# An antibody Fv against a bacterial DUF951 domain-containing protein

The binder covers a stretch of the target's strands and neighboring loops, where hydrophobic side chains sit among basic ones. Every structure and effect described here is computed, not measured.

Target: MIDKIQVGDILELPKKHPCGGNRWIVLFSGVDIKLKCEKCGRIVMLPRIEVRRKAKKVGEVNLEELLKYE

Starting Fv: VH: QVQLVQSGAEVKKPGASVKVSCKASGYTSIDYHIHWVRQAPGQGLEWMGYIYPGNGYTKYAQNFQDRVTMTRDTSISTAYMELSRLRSDDTAVYYCAREIPQFTFTPLKYWGQGTTVTVSS VL: DIVMSQSPSSLSASVGDRVTITCKSSQSVLLEMIGKNLLAWYQQKPGKSPKLLIYWASIRASGVPDRFSGSGSGTDFTLTISSLQPEDFATYYCQQGLDSSTFGQGTKLEIK

Here is the predicted structure of the unmutated complex.
């Protein structure tokens, strides 16, 4: 179970993404976590507790680059 | 408000190609998937594919896989759909449509006005 | 490919009637990752672009009257109009959106 989830984190989640990607960029970190798929760009909102239980942190992205697309 | 404005009507001969544009106004973001959906006269809606403008990732319907190309120019907030080797049964209204960002895997909230493409000899 | 089958293909009804339209998919449209059925309903009037009514099977889109409701899960879905109004005569489509998308063939709702 990961302890902290911060904007810009790259998380690896278990399967079940239809495009085949399993790496997600954290866009918002609150009660729910907003995640963007690295491969197809789809966004999901998942409960914080589920993300903490299931995800592994595998990297980080440049926050400045992330913000220019919002 | 998000608005999608498409290029004007096209008349083409069989064997030609058509490229339809879809310009988003009111936003500069590239985080929204753009889908293309067509409707032949008197027929239902037919999904053709989508593009994610952020990285250019595309997914095409199997029936169009070998004839369709979807691209984008992020500098002018415009997506394109090109259909090659046109046939008379490609005559249809072609729509672009956009997903809502906080509801990814969600439906198409914003639709362009449609572009009529007529393919006749 | 997931096939979406709508029933009926056409329907005649009067103002004030309760109307139901069904949509069946050849495979589950539940995305387990988020616990949502990726099923939407659209209304289309002649010469107009489609209008989103319902998404995730049961969530009404902003600005859609509460007489429209959606229900179902997995493979079986229903759109209900609780009291038909004159402006509701249109063609209705269901759509699955797991990744590749598929529309139902449509249901034309006509005034009796």
């Amino acid at each position: 179970m990961i302890d902290k989830i911060q904007v810009g984190d790259i998380l690896e989640l278990p399967k079940k993404h239809p495009c085949g990607g399993n790496r997600w960029i954290v866009l918002f970190s609150g009660v729910d976590i907003k995640l963007k798929c690295e491969k197809c760009g789809r966004i999901v909102m998942l409960p914080r507790i589920e993300v903490r239980r299931k995800a592994k942190k595998v990297g980080e992205v440049n926050l400045e680059e992330l913000l220019k697309y919002e | 408000q998000v608005q999608l404005v498409q290029s004007g009507a096209e008349v083409k001969k069989p064997g030609a190609s058509v490229k339809v544009s879809c310009k988003a106004s009111g936003y500069t973001s590239i985080d929204y998937h753009i889908h293309w959906v067509r409707q032949a006269p008197g027929q239902g809606l037919e999904w053709m594919g989508y593009i994610y403008p952020g990285n250019g990732y595309t997914k095409y319907a199997q029936n169009f896989q070998d004839r369709v190309t979807m691209t984008r120019d992020t500098s002018i907030s415009t997506a394109y759909m090109e259909l090659s080797r046109l046939r008379s049964d490609d005559t249809a209204v072609y729509y672009c449509a956009r997903e809502i960002p906080q509801f990814t895997f969600t439906p198409l909230k914003y639709w362009g006005q449609g572009t009529t493409v007529t393919v006749s000899s | 490919d997931i096939v979406m089958s709508q029933s009926p293909s056409s329907l005649s009804a009067s103002v004030g009637d309760r109307v139901t339209i069904t949509c069946k998919s050849s495979q589950s449209v539940l995305l387990e990752m988020i616990g949502k059925n990726l099923l939407a309903w659209y209304q289309q009037k002649p010469g107009k672009s489609p209008k989103l009514l319902i998404y995730w099977a049961s969530i009404r889109a902003s600005g859609v009257p509460d007489r429209f409701s959606g229900s179902g899960s997995g493979t079986d879905f229903t759109l209900t109009i609780s009291s038909l109004q004159p402006e509701d005569f249109a063609t209705y489509y269901c759509q699955q959106g797991l990744d590749s998308s598929t529309f139902g063939q449509g249901t034309k709702l006509e005034i009796k």

Numbering is sequential along each chain, not by an antibody scheme. Binder residues are marked heavy or light; unmarked residues belong to the target. Each design is compared with the parent sequence, meaning the best one so far.

## Around target P18 and C40

The first swap is light L98I in CDR-L3, where leucine only grazes P18. The predicted effect on binding is about nil, so leucine stays. Isoleucine rests on P18, suggesting that either aliphatic side chain suits this spot.

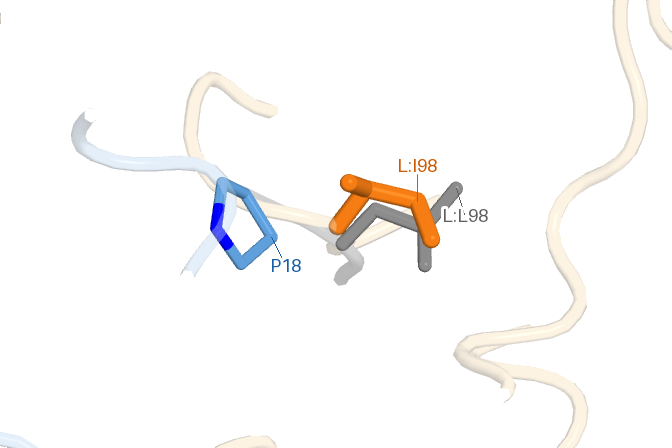
Light L98I beside P18, with the old side chain gray, the new one orange and target residues blue. In every panel, a dashed line is a polar contact in that particular model; the text counts only contacts that most of the models share.

Next come heavy Q102D, heavy T106S and light L31F together. Neither heavy residue has a steady target contact, while the leucine lies against P18. Predicted affinity rises, and all three swaps carry forward. Phenylalanine spans H17, P18 and V44; the aspartate and serine merely brush K34 and R42, respectively. Broader aromatic packing may help, but no swap is tested alone.

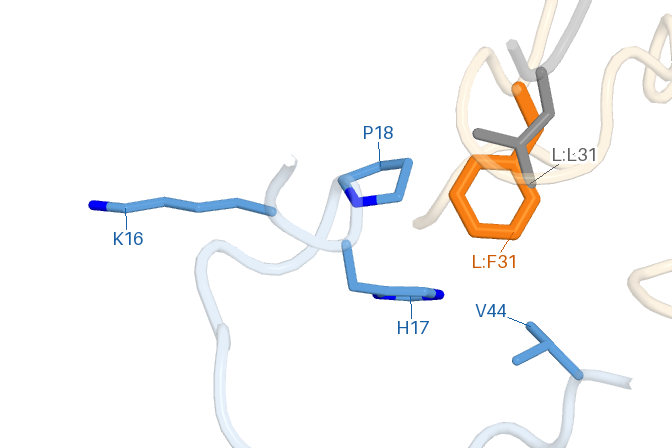
Light L31F with target K16, H17, P18 and V44.

Another design combines heavy D31Y, heavy H33Y and light F31V. The aspartate forms a salt bridge with K36, the histidine hydrogen-bonds to the C40 backbone and touches G41 and R42, and the phenylalanine covers H17, P18 and V44. Modelled binding is far weaker. No reliable pose emerges, perhaps because several anchors change at once.

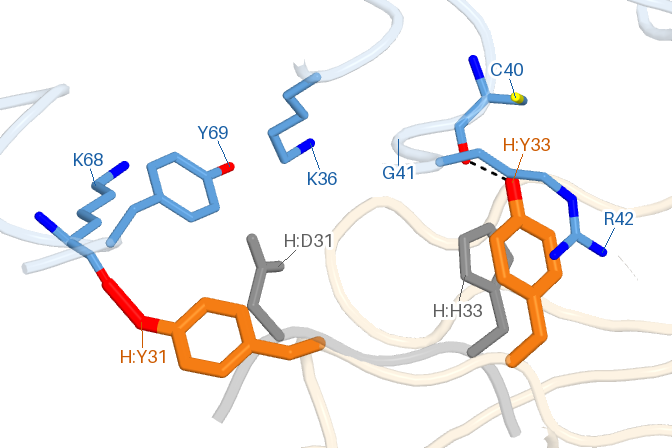
Heavy H33Y and D31Y with target K36, C40, G41, R42 and Y69.

## CDR-L1 and the patch around target K15

Light M33I replaces a methionine lying against L13, W24, V44 and L46. The result is a tighter predicted binder, which becomes the parent sequence. Isoleucine contacts L13, K15, H17 and W24, so its branched, less flexible side chain may fit better against the target loop.

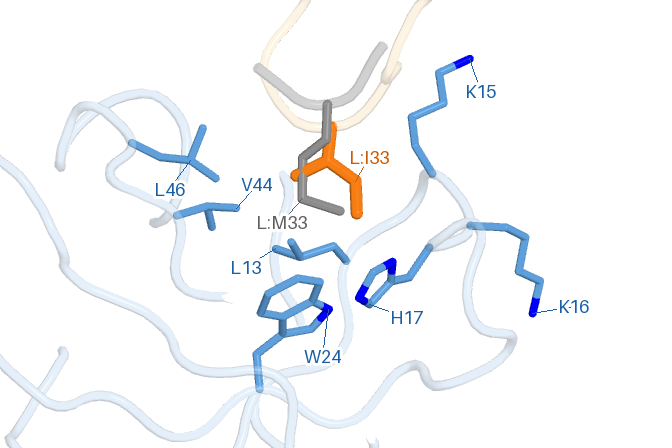
Light M33I among target L13, K15, H17, W24, V44 and L46.

Light E32D shortens a glutamate resting on K15. The computed effect is unfavorable. Aspartate keeps that contact and adds a salt bridge to K15, but light I33 loses H17. Possibly the shorter charge pair forms at the expense of neighboring packing.

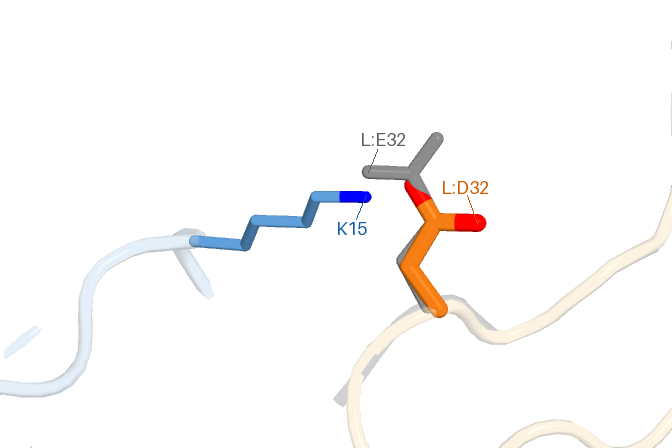
Light E32D beside target K15.

Light I33Y puts a ring where isoleucine touches L13, K15, H17 and W24. Predicted affinity sinks below that of the parent sequence. Tyrosine retains those partners, reaches L46 and hydrogen-bonds to the K15 backbone, while light E32 loses K15. Its bulk may disturb the loop despite the added contacts.

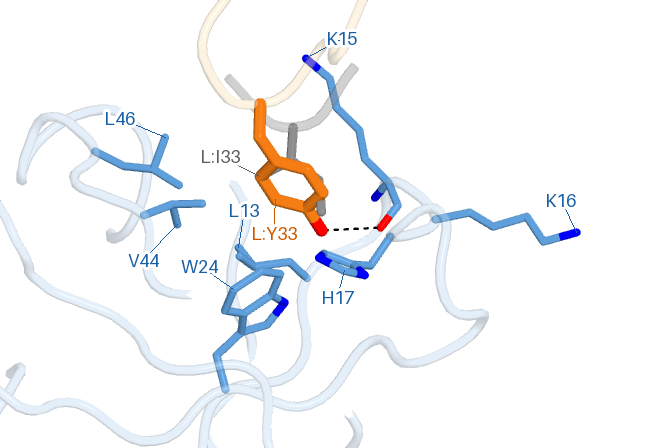
Light I33Y among target L13, K15, H17, W24 and L46.

Light E32L removes the charge from the glutamate lying along K15. Binding is expected to be weaker. Leucine still touches K15, so contacts alone do not explain this. Taken with the aspartate result, it suggests that both length and charge matter.

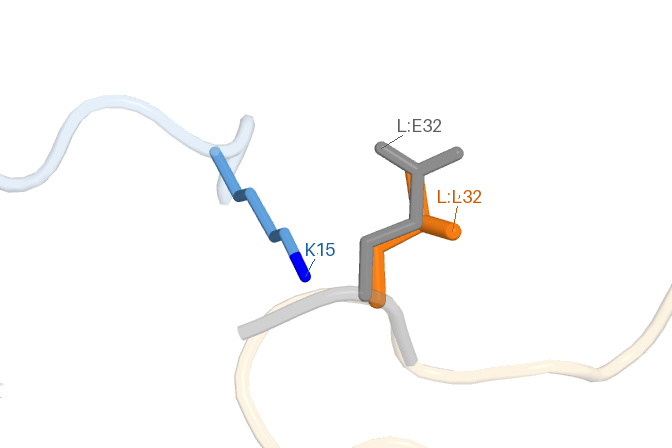
Light E32L beside target K15.

## The target strands and the P18 loop

Heavy D31K, heavy T104Y and light I59T arrive together. In this parent sequence the aspartate only skims K36, I43 and Y69, and the other two lack steady contacts. The combination gives a looser predicted binder. Lysine reaches E70, tyrosine meets V44 and hydrogen-bonds to the M45 backbone, and light T59 finds no steady partner. These contacts do not explain the loss or single out a swap.

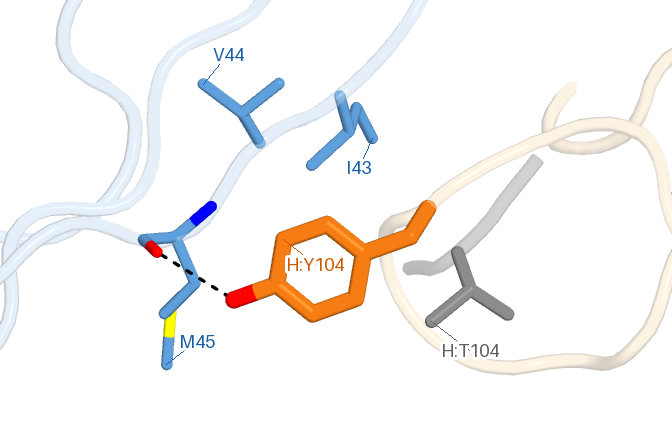
Heavy T104Y with target I43, V44 and M45.

Light D99A trims an aspartate that sits against P18 and C19. The modelled effect on binding is unfavorable. Alanine makes no lasting contact, probably because it is too short to reach the loop.

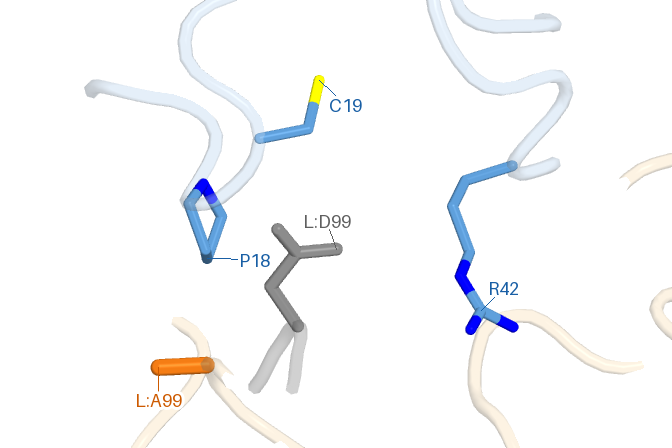
Light D99A with target P18, C19 and R42.

Light L98Y replaces a leucine that now rests on P18 and hydrogen-bonds to R42 through its own backbone. Computed affinity falls. Tyrosine keeps P18 but loses the hydrogen bond, suggesting that the larger ring shifts the backbone.

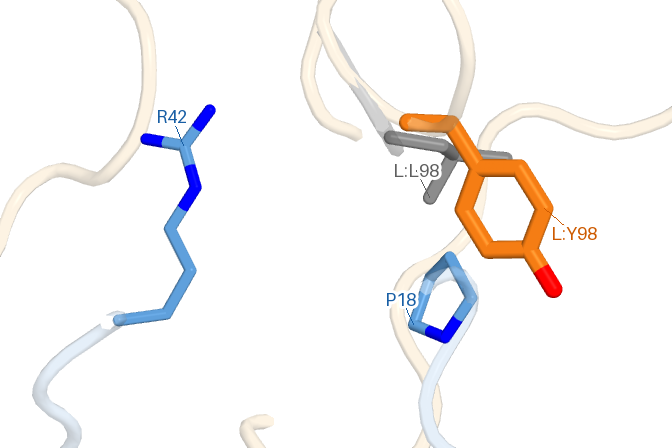
Light L98Y with target P18 and R42.

## Around target R42

Light L38E puts an acid in CDR-L1 where leucine scarcely reaches R42. Predicted binding is stronger, and the swap joins the parent sequence. Glutamate forms a salt bridge with R42, which likely turns a marginal nonpolar contact into a useful charge pair.

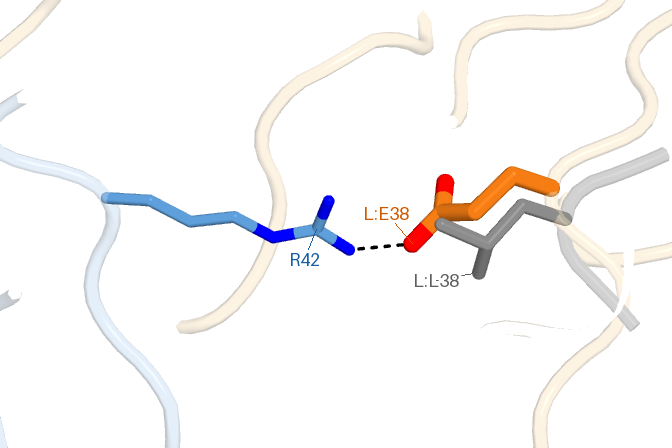
Light L38E beside target R42.

The next design combines heavy H33Q, light G97Y and light D99Y. The histidine bonds to the C40 backbone and touches G41, the glycine grazes R42, and the aspartate meets P18 and C19. This binder is predicted to be far looser, and it has no dependable placement on the target. Crowding from two tyrosines or loss of the histidine could be responsible.

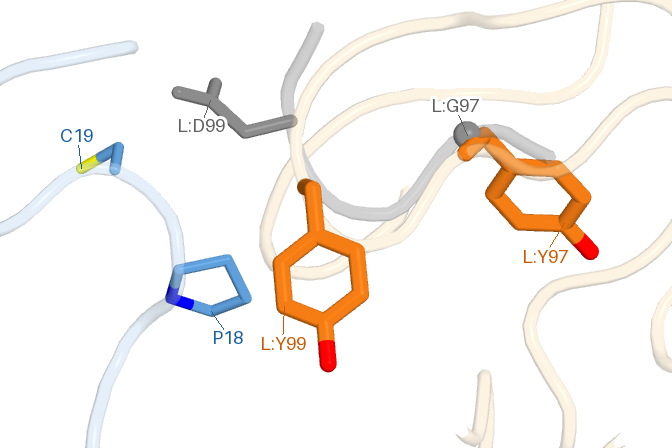
Light D99Y and G97Y, laid onto the parent's pose, near target P18 and C19.

Heavy H33L changes only that CDR-H1 histidine against C40 and G41. The predicted effect is strongly unfavorable. Leucine touches G41 and R42, but its side chain cannot hydrogen-bond to C40. Contacts shift elsewhere, including a salt bridge gained between heavy E99 and R42, yet these apparently cannot replace the lost bond.

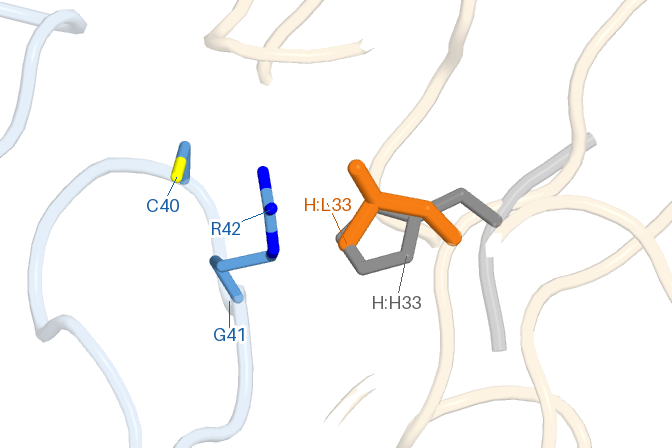
Heavy H33L with target C40, G41 and R42.

Light L98N substitutes a polar amide for the leucine that contacts P18 and bonds to R42. Modelled binding is much weaker. The backbone bond survives, but the P18 packing disappears. Since isoleucine is tolerated in an earlier parent and tyrosine costs less, nonpolar contact with the proline ring seems the main requirement.

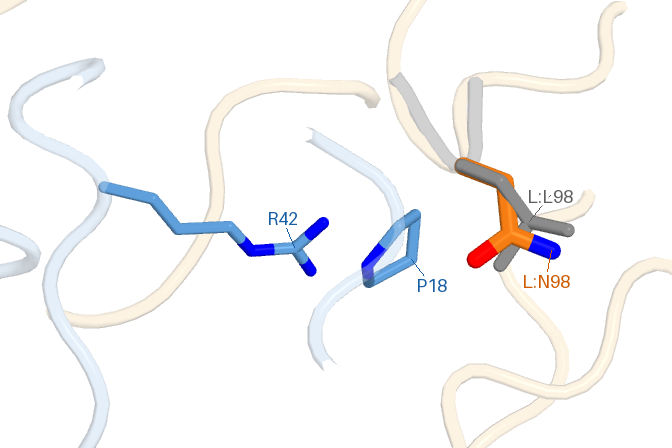
Light L98N with target P18 and R42.

Light E38Y replaces the glutamate paired with R42. The outcome is a far looser predicted binder. Tyrosine has no steady partner, light F31 loses R42, and light I33 loses K16 and H17. Heavy E99 again pairs with R42, apparently without making up for the missing light-chain salt bridge.

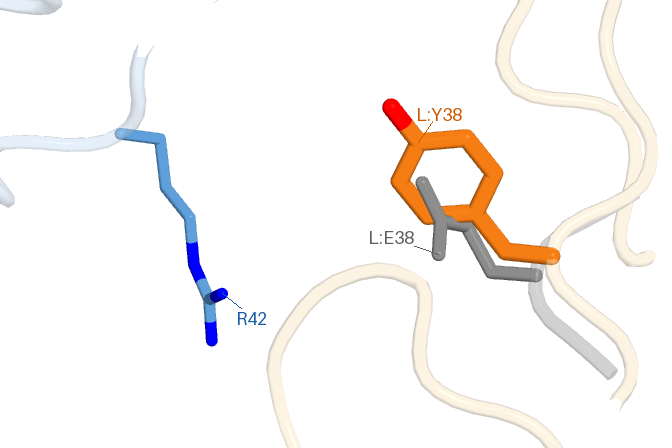
Light E38Y beside target R42.

## The whole interface

The best design carries heavy Q102D and T106S with light L31F, M33I and L38E. Its predicted binding is far better than that of the starting Fv, and its interface is modelled with confidence.

Final Fv: VH: QVQLVQSGAEVKKPGASVKVSCKASGYTSIDYHIHWVRQAPGQGLEWMGYIYPGNGYTKYAQNFQDRVTMTRDTSISTAYMELSRLRSDDTAVYYCAREIPDFTFSPLKYWGQGTTVTVSS VL: DIVMSQSPSSLSASVGDRVTITCKSSQSVLFEIIGKNELAWYQQKPGKSPKLLIYWASIRASGVPDRFSGSGSGTDFTLTISSLQPEDFATYYCQQGLDSSTFGQGTKLEIK

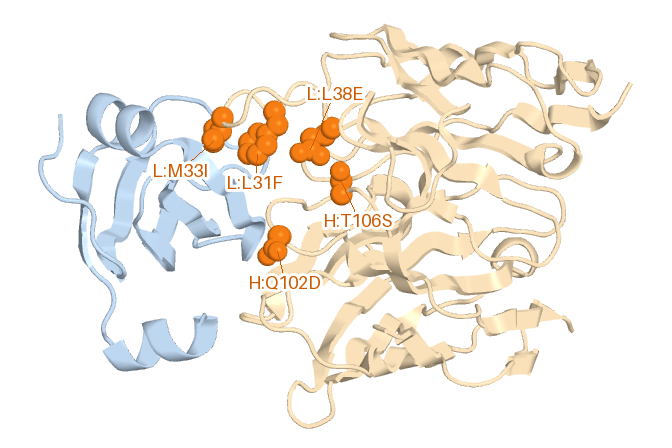
The final complex, with the target pale blue, the binder pale orange and changed side chains as orange spheres.

The predictions favor two polar anchors: glutamate at light 38 for R42, and histidine at heavy 33 for the C40 backbone. Around them, they favor medium aliphatic side chains, with isoleucine at light 33 against L13 and W24 and leucine or isoleucine at light 98 on P18. Glutamate at light 32 and aspartate at light 99 are worth keeping. Phenylalanine at light 31 looks suitable, though its support comes only from combined swaps.

Heavy Y52, N55 and Y57 cover the region from K36 to G41, heavy F103 and F105 rest on the strands, and light I34 meets V44, but none is varied here.

The predictions argue against tyrosine at light 33, 38 or 98, asparagine at light 98, and giving up either polar anchor. An added salt bridge or hydrogen bond can accompany weaker predicted binding, so check what the neighboring residues lose.